Q: The target is the MmcQ/YjbR family DNA-binding protein from Proteiniclasticum sp. QWL-01.

Target sequence: MAIHKSDQFSQRIRDVIEADWSVRPDRPWPDQPRYEVFRHQLSGKWFGVMMVIAGDKIGLAGPDPAAILNLKGDPLQISFLLCQPGFRPAWHMNKKHWFTVLLDGTVGIEPIRELIRISHGLTE

Starting nanobody, numbered sequentially: QVQLVESGGGLVQAGGSLRLSCAASRSISDAFSMGWYRQAPGKQRELVADIEFDGDTDYADSVKGRFTIARDNAKNTAYLQMNSLKPEDTAVYYCNASFLYDNGVELWGQGTQVTVSS

Predicted structure:
Amino acid sequence: MAIHKSDQFSQRIRDVIEADWSVRPDRPWPDQPRYEVFRHQLSGKWFGVMMVIAGDKIGLAGPDPAAILNLKGDPLQISFLLCQPGFRPAWHMNKKHWFTVLLDGTVGIEPIRELIRISHGLTE
Amino acid sequence: QVQLVESGGGLVQAGGSLRLSCAASRSISDAFSMGWYRQAPGKQRELVADIEFDGDTDYADSVKGRFTIARDNAKNTAYLQMNSLKPEDTAVYYCNASFLYDNGVELWGQGTQVTVSS
């Protein structure tokens, strides 16, 4: 149930990124097809990483799969976001400049869109 | 299973240099990120330097211009070149790496002491 809704939510996020920035994800690790990278076309720098991981790796109750999006942020913004539901310290990325947002609907599409815009700007 | 082993720490005079190494027991070609954190007595662990799969680097403001992180995939090793060391750089330095195998694994080394004397 939750992962099915997360798949639909994740696809909406991909659609927003393509619509707003003309970026489609790539999968630089062929044996990890659920790891998708959104990068600037010219520089190749990452502004978002979408993943499906075991939920307990990011502090959720139990190992059920969780869809997540890592984004870059200002450290002060990150400390504020981590006080709100749907945000976690970054998975795999440094925790000072990256954060994780759950793609389970806890945070709506439009707030996530704005966070992507910020991440895209910070990674120019 | 995968281990990170730090080396290169020690005692150095202010203004001196050290090079830390973090050797991995698994190929780092599929490491998502590698980095260095440090913790001084009574302080929280803080990021020092990070290098991501795409080669992008981040540094703490306090070390910018003095420290350089690099990775050598052929040797399965990340390096931290530490120049112009100051007493406030004294800390235990920990290597951190994130690997993609097994649906993602984050690993820490045991730490190496760096002491900078006046």

A: Every structure and effect on binding here is a computed prediction, not a measurement.

Q: How does binding shift, if at all, with glutamate 52 to leucine in the binder's CDR2?

A: It is predicted to shift sharply upward, and this variant becomes the running best. Glu52 lies against the target's Trp98 and hydrogen-bonds to it, whereas leucine settles against the target's Trp46 and Met93. The binder's Asp50 also gains a hydrogen bond to the target's Asn94. These greasy surroundings probably suit a hydrocarbon better than a charge, which is costly to pull out of water.

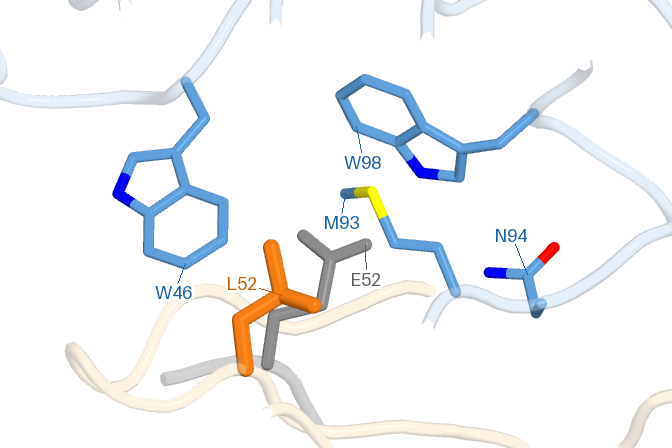
Glutamate 52 to leucine beside the target's Trp46, Met93, Asn94 and Trp98, with the old side chain gray, the new one orange and target residues blue. Here and below, any dashes link polar atoms that lie close in one sampled model; the discussion ignores those that don't recur across predictions.

Q: Does the variant with phenylalanine 53 to tryptophan, also in CDR2, bind less well than the running best?

A: Yes, it is predicted to bind less well, so Phe53 stays. Phenylalanine touches the target's Trp29 and Trp46. The larger ring keeps Trp29 and reaches Pro28 but leaves Trp46, which may be a poor trade.

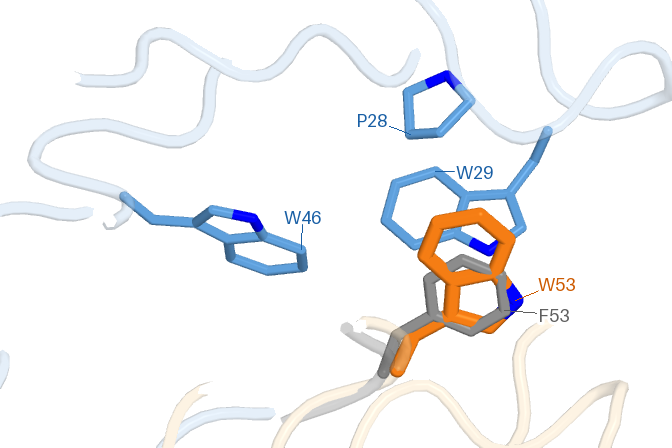
Phenylalanine 53 to tryptophan, with the target's Pro28, Trp29 and Trp46.

Q: Do aspartate 54 to tyrosine and aspartate 58 to leucine in CDR2, with glycine 104 to histidine in CDR3, improve binding, or are they a liability?

A: They are a large predicted liability and are dropped. In the running best, Asp54 forms a salt bridge with the target's Arg39 and Asp58 with its Lys72, while the backbone of Gly104 hydrogen-bonds to its Lys57. The variant cannot be placed reliably on the target. Losing both acids is a plausible cause, but no single mutation can be blamed.

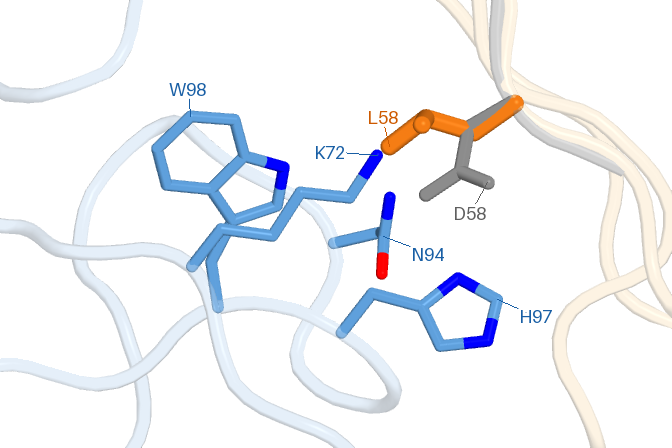
Aspartate 58 to leucine, laid onto the earlier design's pose, with the target's Lys72, Asn94, His97 and Trp98.

Q: Do phenylalanine 99 to tyrosine, glycine 104 to threonine and glutamate 106 to leucine, all in CDR3, improve the fit with the target?

A: No, predicted binding worsens greatly, and none is kept. Phe99 only grazes the target's His92, and Glu106 pairs with its Lys95, which leucine cannot do. This variant also lacks a dependable binding position. Like the previous one, it removes acidic charge and replaces the flexible Gly104, and either change could matter.

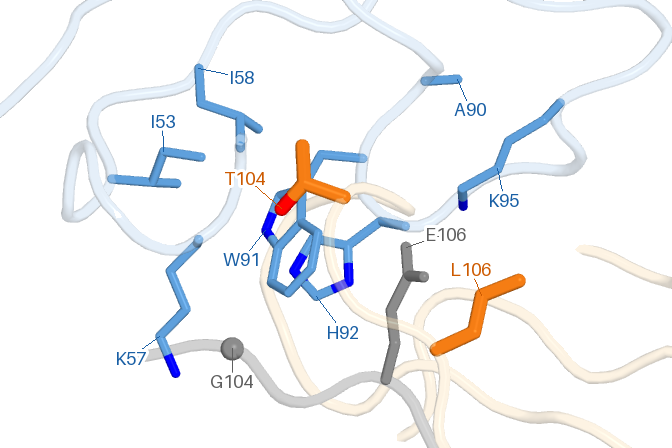
Glycine 104 to threonine and glutamate 106 to leucine, laid onto the earlier design's pose, near target residues including Lys57, Trp91, His92 and Lys95.

Q: Is the variant with phenylalanine 32 to glutamate, in CDR1, worse at binding than the running best?

A: Yes, it is predicted to be far worse, so Phe32 remains. Its ring nestles among the target's Trp29, Tyr35, Trp46, Val49, His92 and Met93. With glutamate, no trustworthy complex emerges, probably because this largely nonpolar pocket cannot compensate for a buried charge.

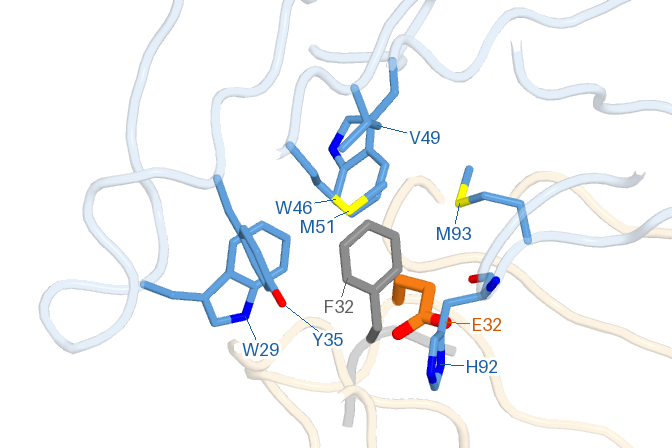
Phenylalanine 32 to glutamate amid target residues including Trp29, Trp46, Val49 and Met93.

Q: Does leucine 100 to proline, in CDR3, make the binder stickier to the target?

A: Yes, it is predicted to be stickier, and Pro100 joins the running best. Leucine rests against the target's Trp29, Gln32 and Tyr35. Proline keeps both aromatic neighbors and meets Gln32 through a backbone hydrogen bond. Elsewhere, the backbone of the binder's Asp30 gains a hydrogen bond to Trp29. Proline sits well against aromatic rings and may also stiffen the loop in a useful shape.

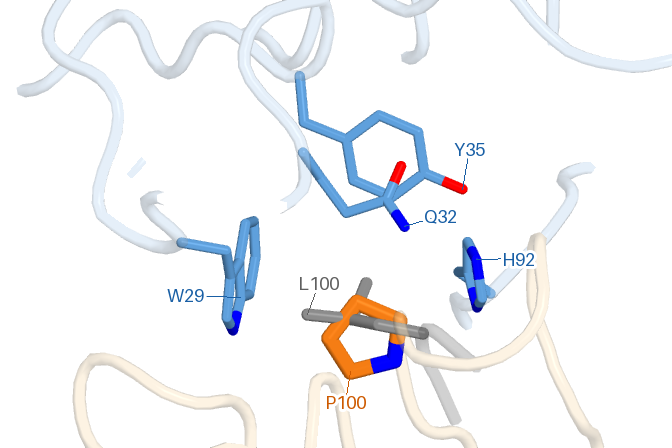
Leucine 100 to proline, with the target's Trp29, Gln32, Tyr35 and His92.

Q: What happens to binding with phenylalanine 32 to leucine?

A: Predicted binding hardly shifts, so Phe32 is retained. Leucine loses the target's Val49 and Met51 but still reaches Trp29, Tyr35, Trp46, His92 and Met93. The pocket seems to accept a sizable hydrophobic side chain without needing an aromatic one.

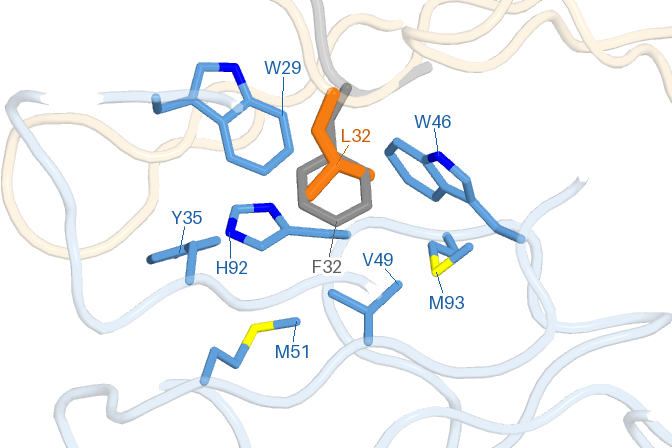
Phenylalanine 32 to leucine, with target residues including Trp29, Tyr35, Val49 and Met51.

Q: Does the variant with aspartate 102 to glycine, in CDR3, bind less well than the running best?

A: No, it is expected to bind about as well, and the mutation is not carried forward. Neither residue makes lasting contact with the target, which probably explains why this acid is dispensable.

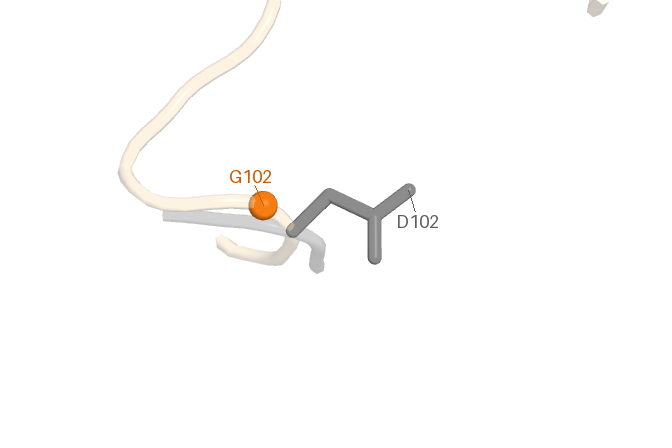
Aspartate 102 to glycine, with no target residue near enough to be drawn.

Q: Are aspartate 30 to isoleucine in CDR1, phenylalanine 53 to arginine in CDR2 and serine 98 to asparagine in CDR3 a help or a liability?

A: Together they improve predicted binding, and all three enter the running best. Each keeps its predecessor's partners on the target: the backbone of Ile30 bonds to Trp29, Arg53 lies along Pro28, Trp29 and Trp46, and Asn98 hydrogen-bonds to His92. New hydrogen bonds link the binder's Asp56 to the Trp46 backbone, and the binder's Phe99 backbone to His92. Arginine's flat, positive tip can pair well with tryptophan rings, but the credit cannot be divided among the mutations.

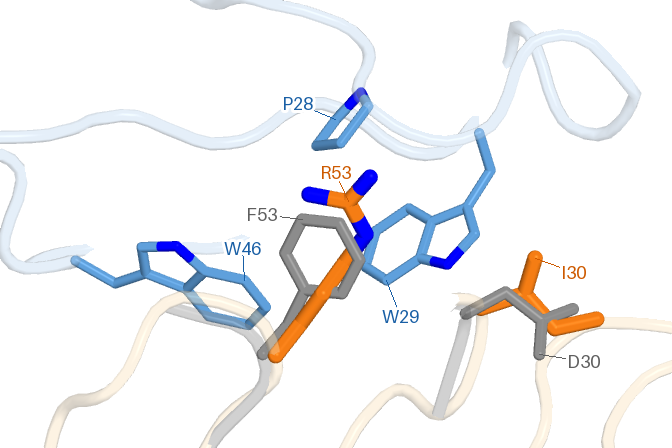
Phenylalanine 53 to arginine and aspartate 30 to isoleucine, with the target's Pro28, Trp29 and Trp46.

Q: Does proline 100 to isoleucine improve complementarity at the interface?

A: No, predicted binding worsens greatly, so Pro100 stays. Isoleucine touches the target's Trp29, Gln32 and Tyr35, much as leucine does, but lacks the backbone bond to Gln32. That hardly explains so large a drop, since the Leu32 variant loses the same bond at no apparent cost. Proline outperforms both leucine and isoleucine here, which suggests that loop shape matters.

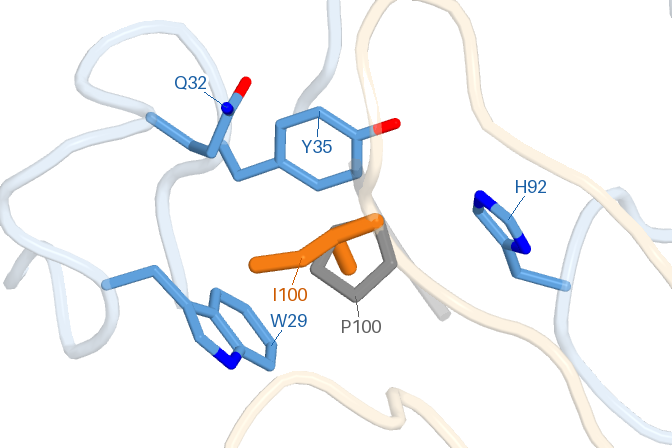
Proline 100 to isoleucine, with the target's Trp29, Gln32, Tyr35 and His92.

Q: Is a variant with leucine 52 to glutamate, asparagine 98 to serine and proline 100 to leucine worse at binding than the running best?

A: Yes, far worse in the prediction, and it is set aside. These reversions replace the residues facing the target's Trp46 and Met93, its His92, and its Trp29 and Tyr35, and leave the binder's placement uncertain. That agrees with the earlier gains from Leu52 and Pro100, but says nothing about Asn98 alone.

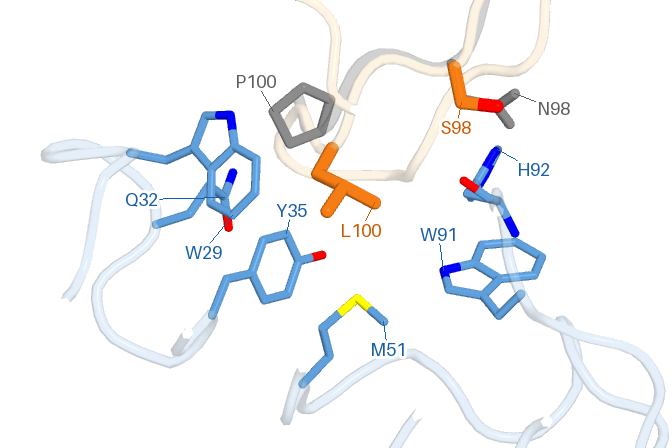
Proline 100 to leucine and asparagine 98 to serine, with target residues including Trp29, Gln32, Tyr35 and His92.

Q: Do isoleucine 30 to leucine, phenylalanine 32 to tyrosine and serine 33 to proline, all in CDR1, make the binder stickier?

A: No, it is predicted to be much less sticky, and none is adopted. No reliable arrangement on the target is found. Tyrosine would bring a hydroxyl into the greasy pocket, and proline would remove the hydrogen bond from the binder's Ser33 to the target's His92 backbone. Either could hurt, but their effects cannot be separated from each other or from Leu30.

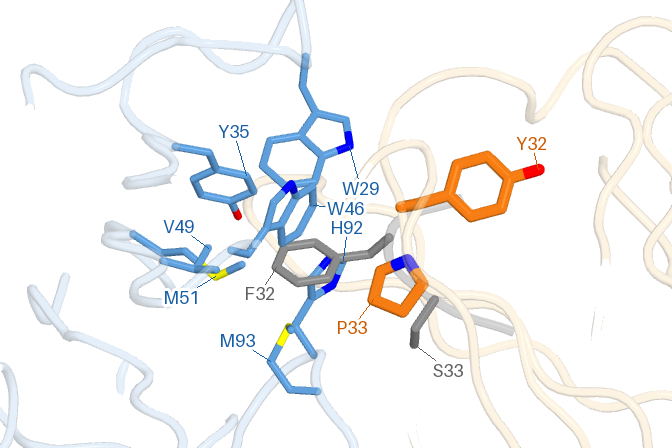
Phenylalanine 32 to tyrosine and serine 33 to proline, with target residues including Trp29, Trp46, His92 and Met93.

Q: Which way, if any, does binding move with asparagine 103 to tyrosine in CDR3?

A: It is predicted to move downward, so Asn103 stays. Asparagine just brushes the target's Lys57 and Trp91, and tyrosine only Lys57. These faint contacts explain little. Farther away, the binder's Asp54 loses its salt bridge to the target's Arg39 while Asp56 gains one to Lys72, so the effect may be indirect.

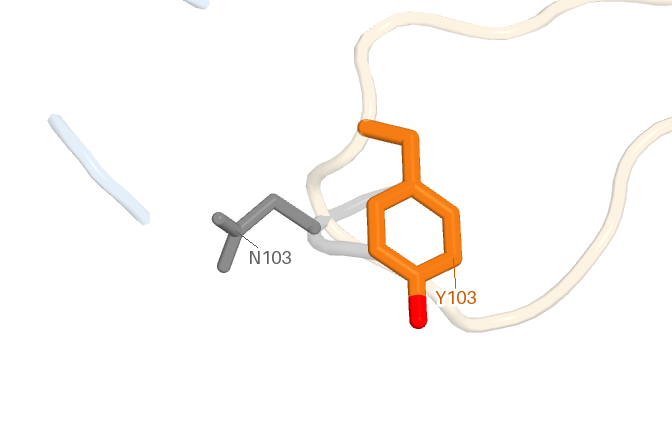
Asparagine 103 to tyrosine, with the old binder laid onto the new pose and no target residue close enough to be drawn.

Q: Does the phenylalanine 32 to serine variant bind less well than the running best?

A: Yes, less well by prediction, and it is not kept. Serine hydrogen-bonds to the target's His92 and still meets Trp29 and Trp46, but loses Val49, Met51 and Met93. The binder's Leu52 also leaves Trp46, and its Asp54 parts from the target's Arg39. A small polar side chain probably leaves the pocket underfilled.

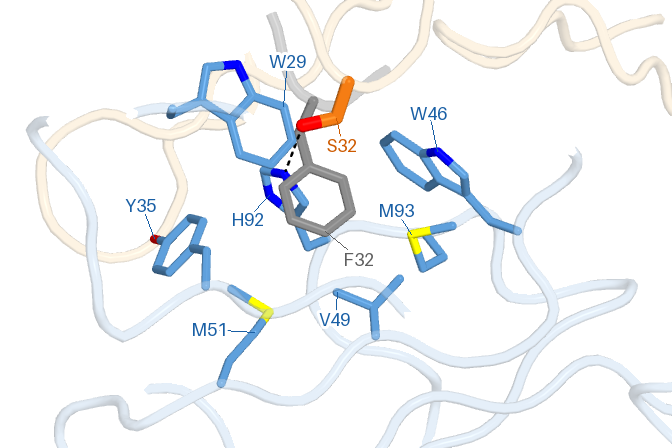
Phenylalanine 32 to serine, with target residues including Val49, Met51, His92 and Met93.

Q: Does phenylalanine 32 to tryptophan improve binding, or is it a liability?

A: It is a predicted liability, so Phe32 stays. Tryptophan picks up the target's Tyr35 and a hydrogen bond to the His92 backbone, but loses Val49 and Met93. Again the binder's Leu52 leaves Trp46 and the salt bridge from Asp54 breaks. The larger ring may fit only by displacing the neighboring loop.

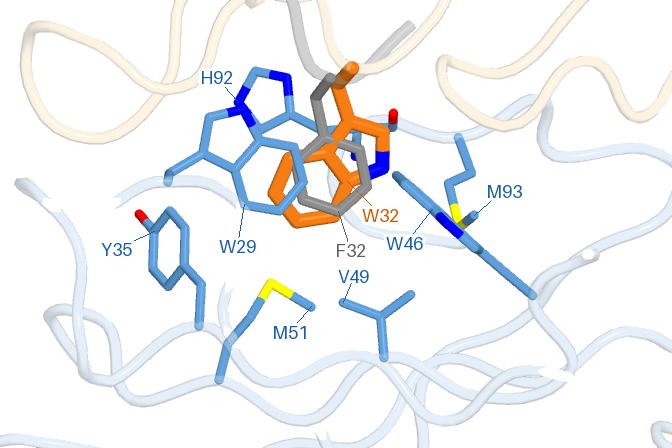
Phenylalanine 32 to tryptophan, with target residues including Tyr35, Trp46, Val49, His92 and Met93.

Q: Which design is best overall?

A: The one that adds Ile30, Leu52, Arg53, Asn98 and Pro100 to the starting nanobody. It is predicted to bind far better than the start, with a confidently modelled interface.

Final sequence: QVQLVESGGGLVQAGGSLRLSCAASRSISIAFSMGWYRQAPGKQRELVADILRDGDTDYADSVKGRFTIARDNAKNTAYLQMNSLKPEDTAVYYCNANFPYDNGVELWGQGTQVTVSS

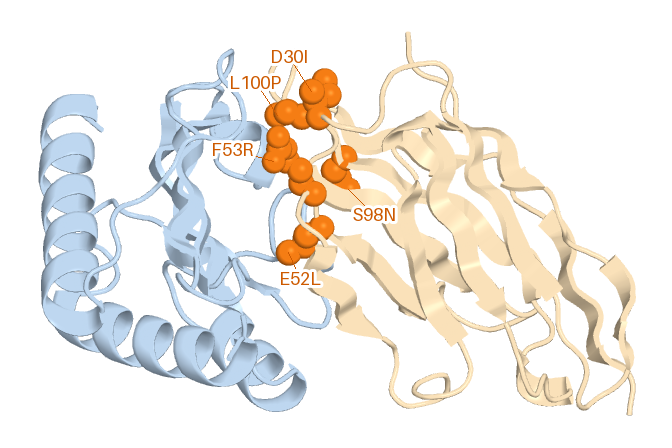
The whole final complex, with the target pale blue, the binder pale orange and side chains that differ from the start as orange spheres.

Q: What does this target want from a binder?

A: The predictions favor well-fitted nonpolar side chains against its aromatic and methionine residues. That means phenylalanine or leucine at binder position 32, in the pocket lined by Trp29, Trp46, His92 and Met93; leucine at 52, against Trp46 and Met93; and proline at 100, against Trp29 and Tyr35.

Around that core, the favored design has Arg53 along the target's Trp29 and Trp46, Ser33 and Asn98 hydrogen-bonding to its His92, and Asp54 and Asp58 pairing with its Arg39 and Lys72. These choices are less certain, because they are changed only in groups.

The predictions argue against glutamate at binder positions 32 or 52, serine at 32, tryptophan at 32 or 53, isoleucine or leucine in place of Pro100, and tyrosine at 103.